User: The target is the ribonuclease P protein component from Campylobacterota: MSGIKGDQIDEVYRKGRKFRSPYFTLFYLPHREGLHVSPVVSKKIAKKAVVRNLIKRRLRHLGRLYFSDGKIVVVAKRDLSGVEFQKLEEEFKKIVTKID

The starting nanobody, numbered sequentially along its chain, is: QVQLVESGGGLVQAGGSLRLSCAASGSSISGSYMGWYRQAPGKQRELVATIFAINVTDYADSVKGRFTISRDNAKNTVYLQMNSLKPEDTAVYYCRHRLVRNYGVYSYWGQGTQVTVSS

The predicted pose of the binder on its target:
Amino acid sequence: MSGIKGDQIDEVYRKGRKFRSPYFTLFYLPHREGLHVSPVVSKKIAKKAVVRNLIKRRLRHLGRLYFSDGKIVVVAKRDLSGVEFQKLEEEFKKIVTKID
Amino acid sequence: QVQLVESGGGLVQAGGSLRLSCAASGSSISGSYMGWYRQAPGKQRELVATIFAINVTDYADSVKGRFTISRDNAKNTVYLQMNSLKPEDTAVYYCRHRLVRNYGVYSYWGQGTQVTVSS
């Protein structure tokens, strides 16, 4: 079974620390044994599946660049396909710096 | 028990160089968020340099181009190479190691090493 189960995502929403940015909301739950990144992009944010998958790939990549471990849910606030990667990257850096 | 020991500070003339070391024990620094901070008398502690999970680094504007953060996983040590030092760089420098556990996120700090830059 690939990916994170729905109850694990719900745990991160409820117990995780919440970080807001102009582009997404990131929930972080400390977890010692690995990095699990779950991007969430609803049909309301992007109607075409190919667009949602592109956004998810970018968000997963950013999670892996900046976090070494933990359970992370990244909820897109809008269609990020037209947003420059560097702008999203700056927001991830800010969040990682604030953790603790 | 996680411990961080900074070394390499001292007195140096403006324009000179120093290399700070932060030796960690009790926890691996591999893949960890590590940072160097500094605190001048009467000022708040400020972030100087950061190294993130996969060799991504970031610097305060005041030190960009002059300071370089790096790590040696085999020695479990983080470094701060400080070049072209200015009197404004005078401060106590602290190393920070952020450790993620199932119970939370913990930061560990060294006791600091003094850097004094004279004219």

Advisor: Every structure and outcome here is a model's prediction, plausible but not measured.

User: What verdict would you give the nanobody mutations G104V/V105H for binding the target?

Advisor: Unfavourable; predicted binding goes down. In the binder's CDR3, V105 nestles against target Y28, P30, I99 and D100, while G104 grazes P30. The variant has no reliable docking position. A polar histidine may suit this largely hydrophobic patch poorly, or valine may strain the loop where glycine sat, but the effects cannot be separated.

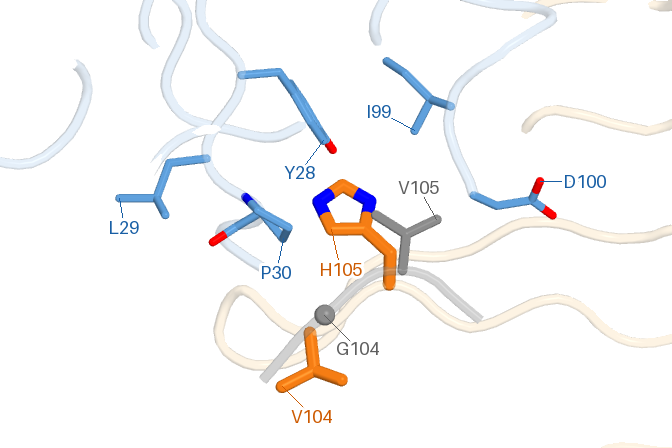
G104V/V105H overlaid on the earlier pose, with old side chains gray, new ones orange, and target Y28, P30, I99 and D100 blue. Only one of the repeated predictions is pictured each time, with dashes for its possible hydrogen bonds; the text goes by what most predictions agree on, which may be fewer bonds.

User: Would R98W bind the target any differently from the starting design?

Advisor: Yes, more weakly, the model predicts. CDR3's R98 rests against target V96 and I99 and hydrogen-bonds to their backbone. With tryptophan, the binder's placement becomes uncertain, perhaps because a rigid, bulky ring fits badly where flexible arginine reaches in.

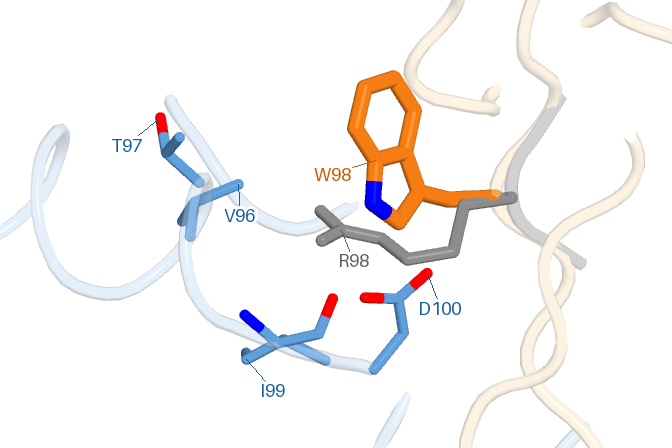
R98W overlaid on the earlier pose, beside target V96, T97, I99 and D100.

User: Could you check whether G104D gives the target a stronger partner?

Advisor: No, a weaker one is predicted. The binder's G104 only brushes target P30, yet aspartate leaves no convincing complex. So light a contact explains little; the loop may need glycine's small size or backbone freedom.

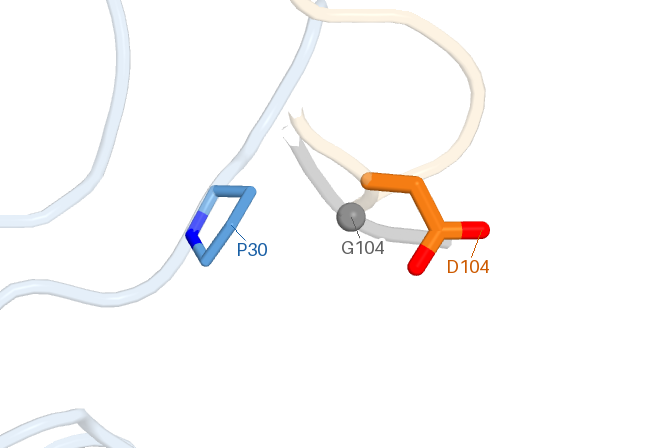
G104D beside target P30.

User: What is your verdict on F52M?

Advisor: Unfavourable; computed binding falls. F52 in CDR2 lies against target Y66, K93 and V96, and with methionine the model cannot place the binder reliably. Methionine is hydrophobic too, so the flat ring probably matters as well.

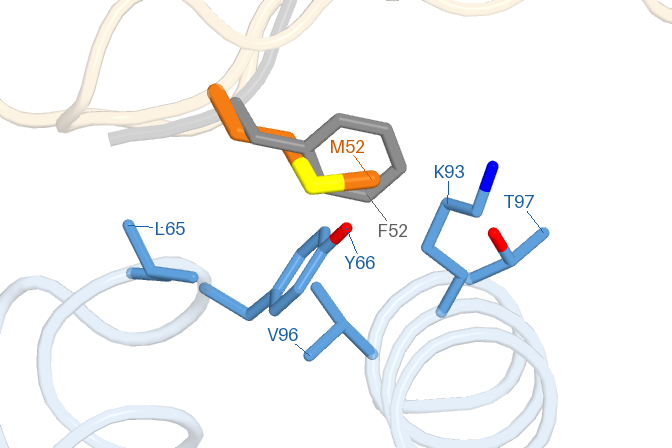
F52M overlaid on the earlier pose, among target Y66, K93 and V96.

User: Would R96N/R101S bind any differently?

Advisor: Yes, more weakly in the prediction. In CDR3, R96 forms a salt bridge with target D100 and a hydrogen bond to the backbone of target I99, whereas R101 only skims target P30, H31 and R32. No dependable binding mode remains. Losing the salt bridge is a plausible cause, though the mutations come together.

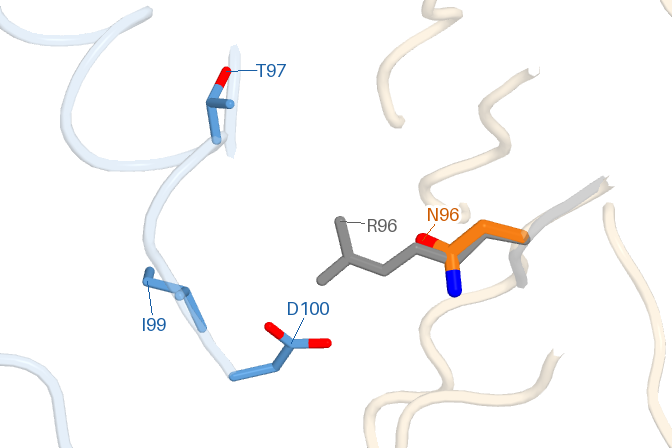
R96N overlaid on the earlier pose, near target T97, I99 and D100.

User: Does R96W/R101A give the target a stronger partner?

Advisor: No, the modelled partner is weaker. The same CDR3 arginines are replaced, and the docking is again uncertain. Tryptophan, like asparagine, lacks the positive charge to pair with target D100, although R101A may share the blame.

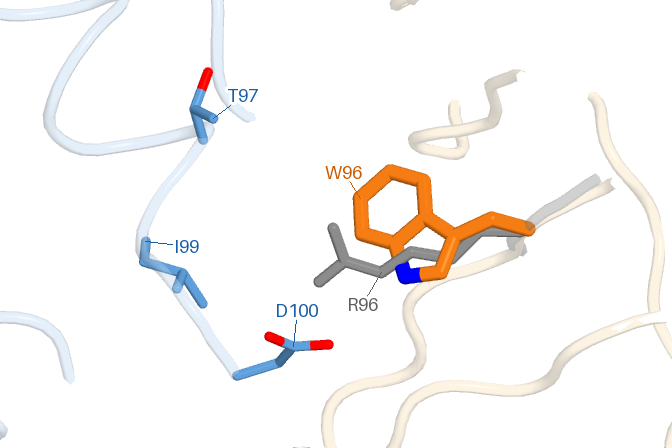
R96W overlaid on the earlier pose, near target T97, I99 and D100.

User: How would you judge I54R?

Advisor: Favourable; predicted binding goes up, making this the best design so far. CDR2's I54 leans on target L65. Arginine keeps that contact and adds a backbone-to-backbone hydrogen bond with it, so the benefit may come from how the loop sits rather than from the charge. Elsewhere, binder G31 loses its backbone hydrogen bond to target S68, and binder V105 leaves target Y28.

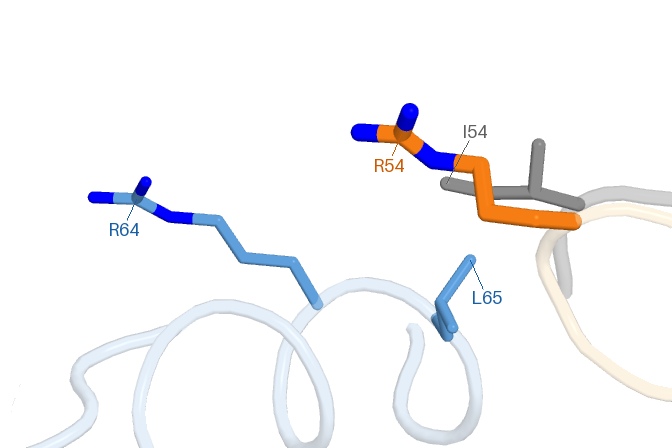
I54R beside target R64 and L65.

User: Would adding S28T to that design change its binding?

Advisor: No, predicted binding is essentially the same, and the mutation is not kept. Neither serine nor threonine at this CDR1 position makes lasting contact with the target. Binder V105 returns to target Y28, without evident benefit.

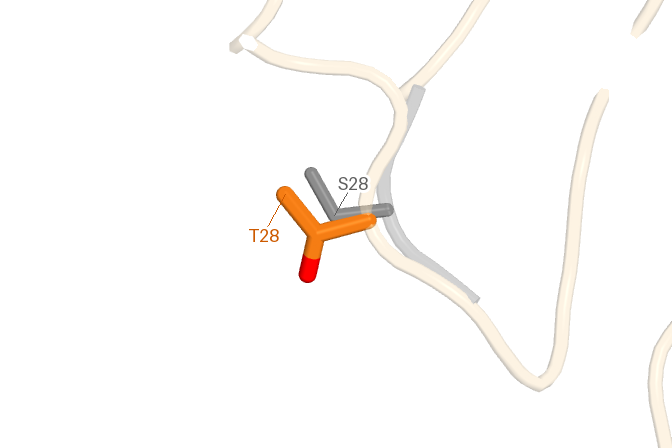
S28T, with no target residue close enough to draw.

User: Could you check whether Y33F/R54Y makes a stronger partner than the best design so far?

Advisor: No, a weaker one is expected. In CDR1, F33 touches target V96 and T97 as Y33 does. In CDR2, Y54 still meets target L65 but lacks the backbone hydrogen bond. Binder G31 regains its bond to target S68, while binder D58 comes near target E90, another negative charge. The lost bond and this repulsion could both hurt, but neither mutation is tested alone.

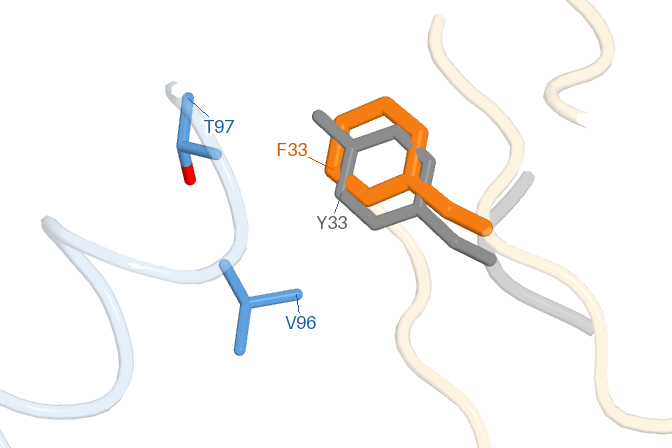
Y33F beside target V96 and T97.

User: What verdict does Y33H get?

Advisor: Strongly unfavourable; predicted binding drops a long way. The binder's Y33 lies on target V96 and T97, and histidine leaves no trustworthy arrangement of the complex. Its more polar ring may be a poor match for the valine's hydrophobic surface.

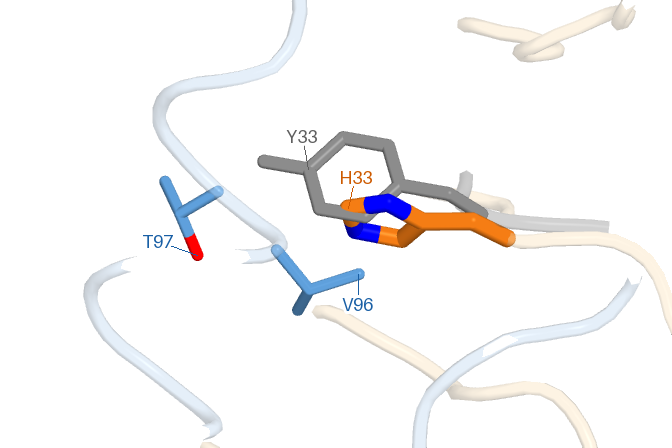
Y33H beside target V96 and T97.

User: Would Y103N bind the target any differently?

Advisor: Yes, more strongly in the model, so it joins I54R in the best design so far. CDR3's Y103 only grazes target P30, and asparagine has no persistent contact. Nearby, however, binder V105 regains target Y28, and binder S107 hydrogen-bonds to target D100. Replacing the bulky ring may let the rest of the loop settle better.

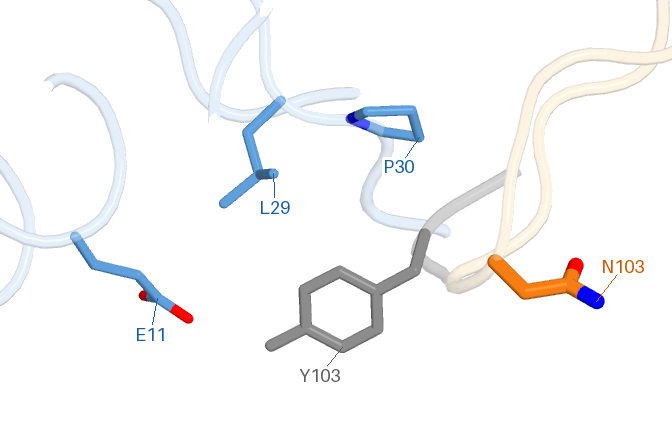
Y103N with target E11, L29 and P30.

User: Does N102K make a stronger partner?

Advisor: No, a far weaker one is predicted. N102 in CDR3 hydrogen-bonds to the backbone of target R32, whereas lysine hardly reaches that residue. The short amide probably suits this bond, and a positive charge near arginine may be unwelcome. Binder R96 gains a bond to the target's I99 backbone and binder V100 meets target H31, but these do not compensate.

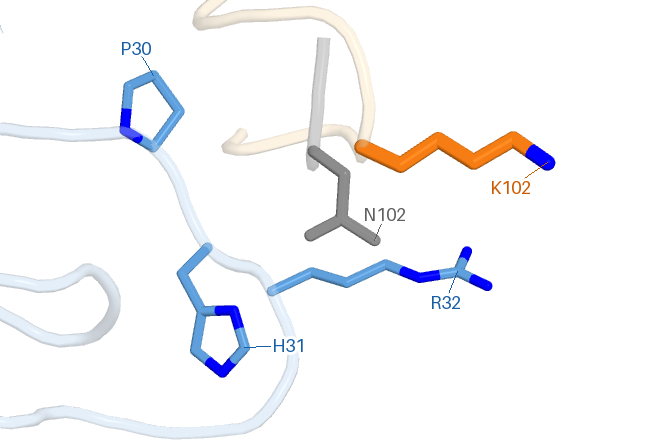
N102K beside target P30, H31 and R32.

User: What is the verdict on A53G?

Advisor: Very unfavourable; computed binding falls sharply. CDR2's A53 sits against target F67 and S68, and with glycine the binder has no clear resting place. Removing the methyl group probably costs a close fit and may also loosen the loop.

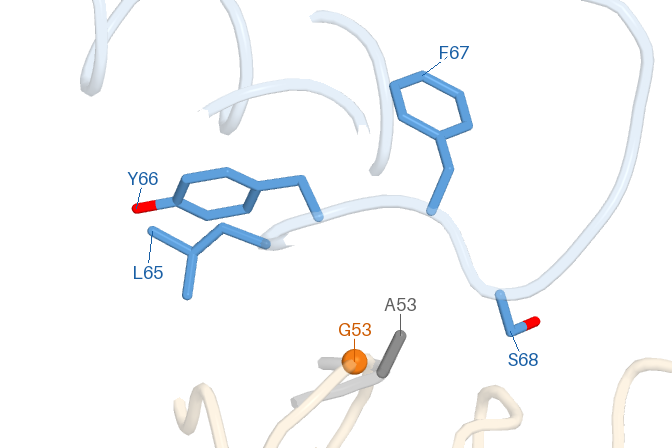
A53G with target L65, Y66, F67 and S68.

User: Would Y33V/V56P bind differently from the best design so far?

Advisor: Yes, more strongly by prediction, and both mutations are carried forward. In CDR2, V56 contacts target Y66, while proline spans target L65 as well and may stiffen the loop. In CDR1, V33 keeps target V96 but gives up T97. Binder A53 also leaves target S68, binder R98 stops resting against target V96, and binder S107 loses its bond to target D100. The proline's wider contact is a possible explanation, but neither mutation can be credited alone.

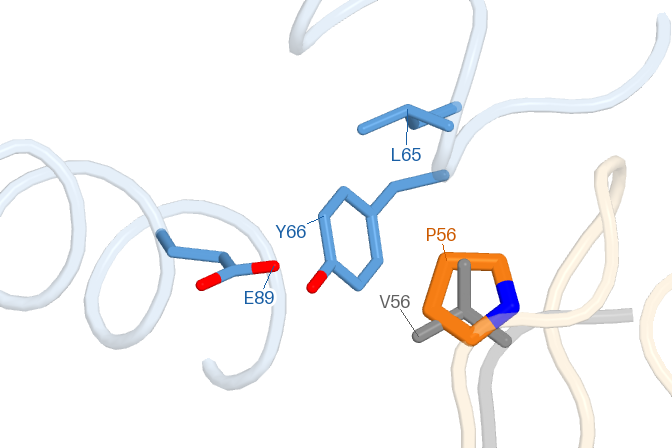
V56P with target L65, Y66 and E89.

User: Could you check whether D58T/R101M gives the target a stronger partner?

Advisor: No, an equivalent one is predicted, so neither is kept. CDR2's D58 lies against target K93 and forms a salt bridge with it, while threonine only brushes it. In CDR3, M101 settles against target R32, which R101 merely skims, and binder S107 recovers its bond to target D100. The gains and losses may cancel.

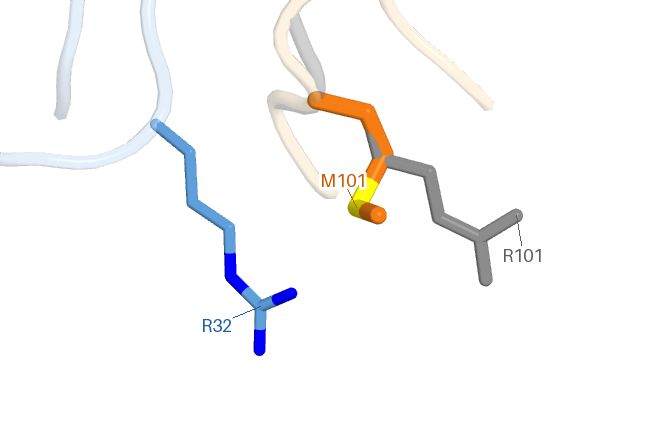
R101M beside target R32.

User: How would you rate F52Y?

Advisor: Unfavourable; modelled binding goes down. The binder's new tyrosine touches target Y66, K93 and V96 just as phenylalanine does, so the contacts do not explain the loss. There may be a cost to burying the added hydroxyl group.

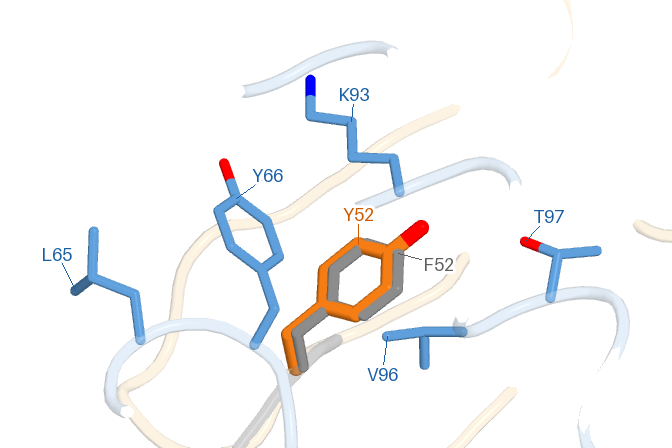
F52Y among target Y66, K93 and V96.

User: Would P56T change how the binder holds the target?

Advisor: Yes, it is expected to hold more weakly. At this CDR2 position, threonine keeps target Y66 but loses L65. Binder A53 shifts from target F67 to S68, and binder R98 gains a bond to the target's T97 backbone. The result suggests that proline's broader contact or its rigidity is useful.

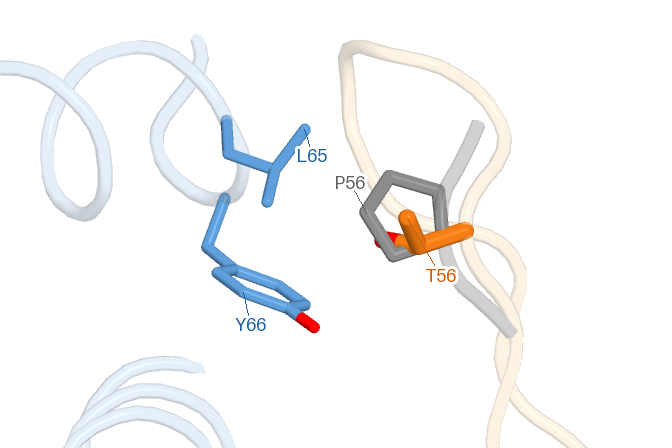
P56T beside target L65 and Y66.

User: Does F52S give the target a stronger partner?

Advisor: No, a much weaker one in the prediction. Small, polar serine replaces the CDR2 ring that bridges target Y66, K93 and V96, and no credible docking remains. With methionine and tyrosine also faring worse, the site seems to prefer a wholly nonpolar aromatic side chain.

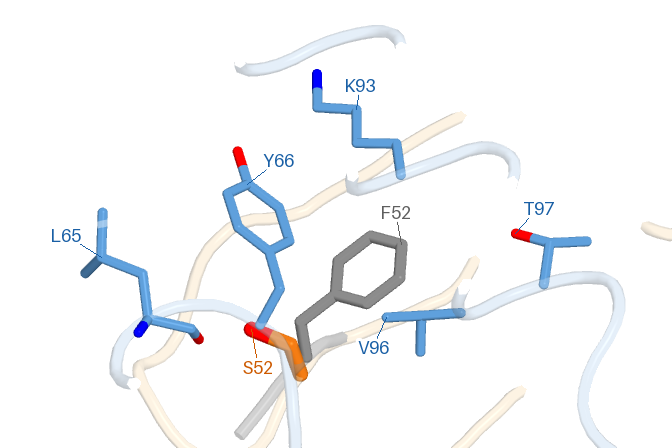
F52S overlaid on the earlier pose, among target Y66, K93 and V96.

User: What verdict would you give R98I?

Advisor: Neutral; predicted binding is flat, and R98 stays. Isoleucine loses this CDR3 arginine's hydrogen bonds to the backbone of target V96 and I99, touching them only lightly. In exchange, binder F52 reaches target T97, binder A53 regains target S68, and binder R96 bonds to the target's T97 backbone. Arginine therefore looks replaceable here, and the earlier R98W loss may reflect bulk, though it arises in a different design.

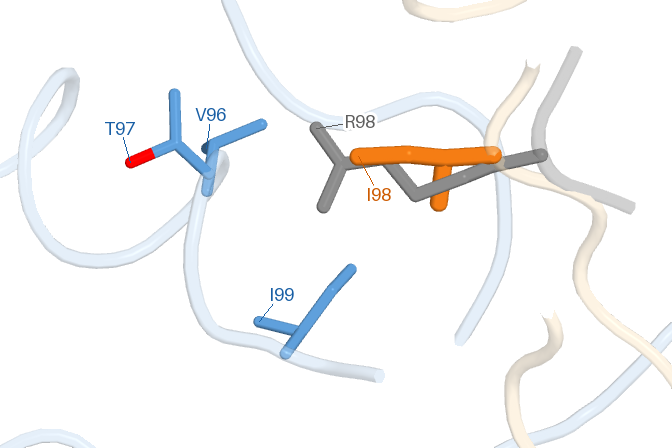
R98I beside target V96, T97 and I99.

User: Which design is best overall, and what does this target want from a binder?

Advisor: The best carries Y33V/I54R/V56P/Y103N, has a confidently modelled interface and is predicted to bind far better than the start: QVQLVESGGGLVQAGGSLRLSCAASGSSISGSVMGWYRQAPGKQRELVATIFARNPTDYADSVKGRFTISRDNAKNTVYLQMNSLKPEDTAVYYCRHRLVRNNGVYSYWGQGTQVTVSS

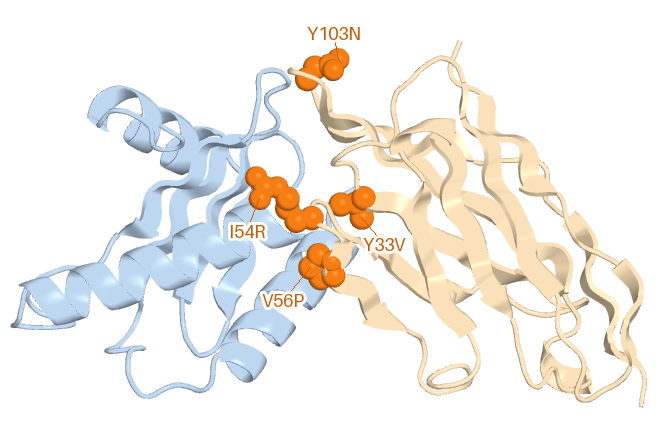
The whole final complex, with the target pale blue, the binder pale orange and the side chains changed by Y33V/I54R/V56P/Y103N as orange spheres.

The predictions favour a CDR2 that fits closely against the target's helices and the adjoining loop. That means phenylalanine at binder position 52 against target Y66, K93 and V96, alanine at 53 against target F67, and proline at 56 across target L65 and Y66. Binder R54 adds a backbone hydrogen bond to target L65. In CDR1, valine at 33 appears sufficient to cover target V96.

In CDR3, they favour a positive R96 facing target D100, the short amide of N102 at the target's R32 backbone, and asparagine over tyrosine at 103. Binder V100 and V105 supply compact hydrophobic contacts around target P30. There appears to be some latitude at binder positions 28 and 98, and at 58 and 101 when changed together.

On the binder, the predictions argue against replacing F52 or G104, shrinking A53 to glycine, or introducing histidine at 33, threonine at 56, tryptophan at 98 or lysine at 102.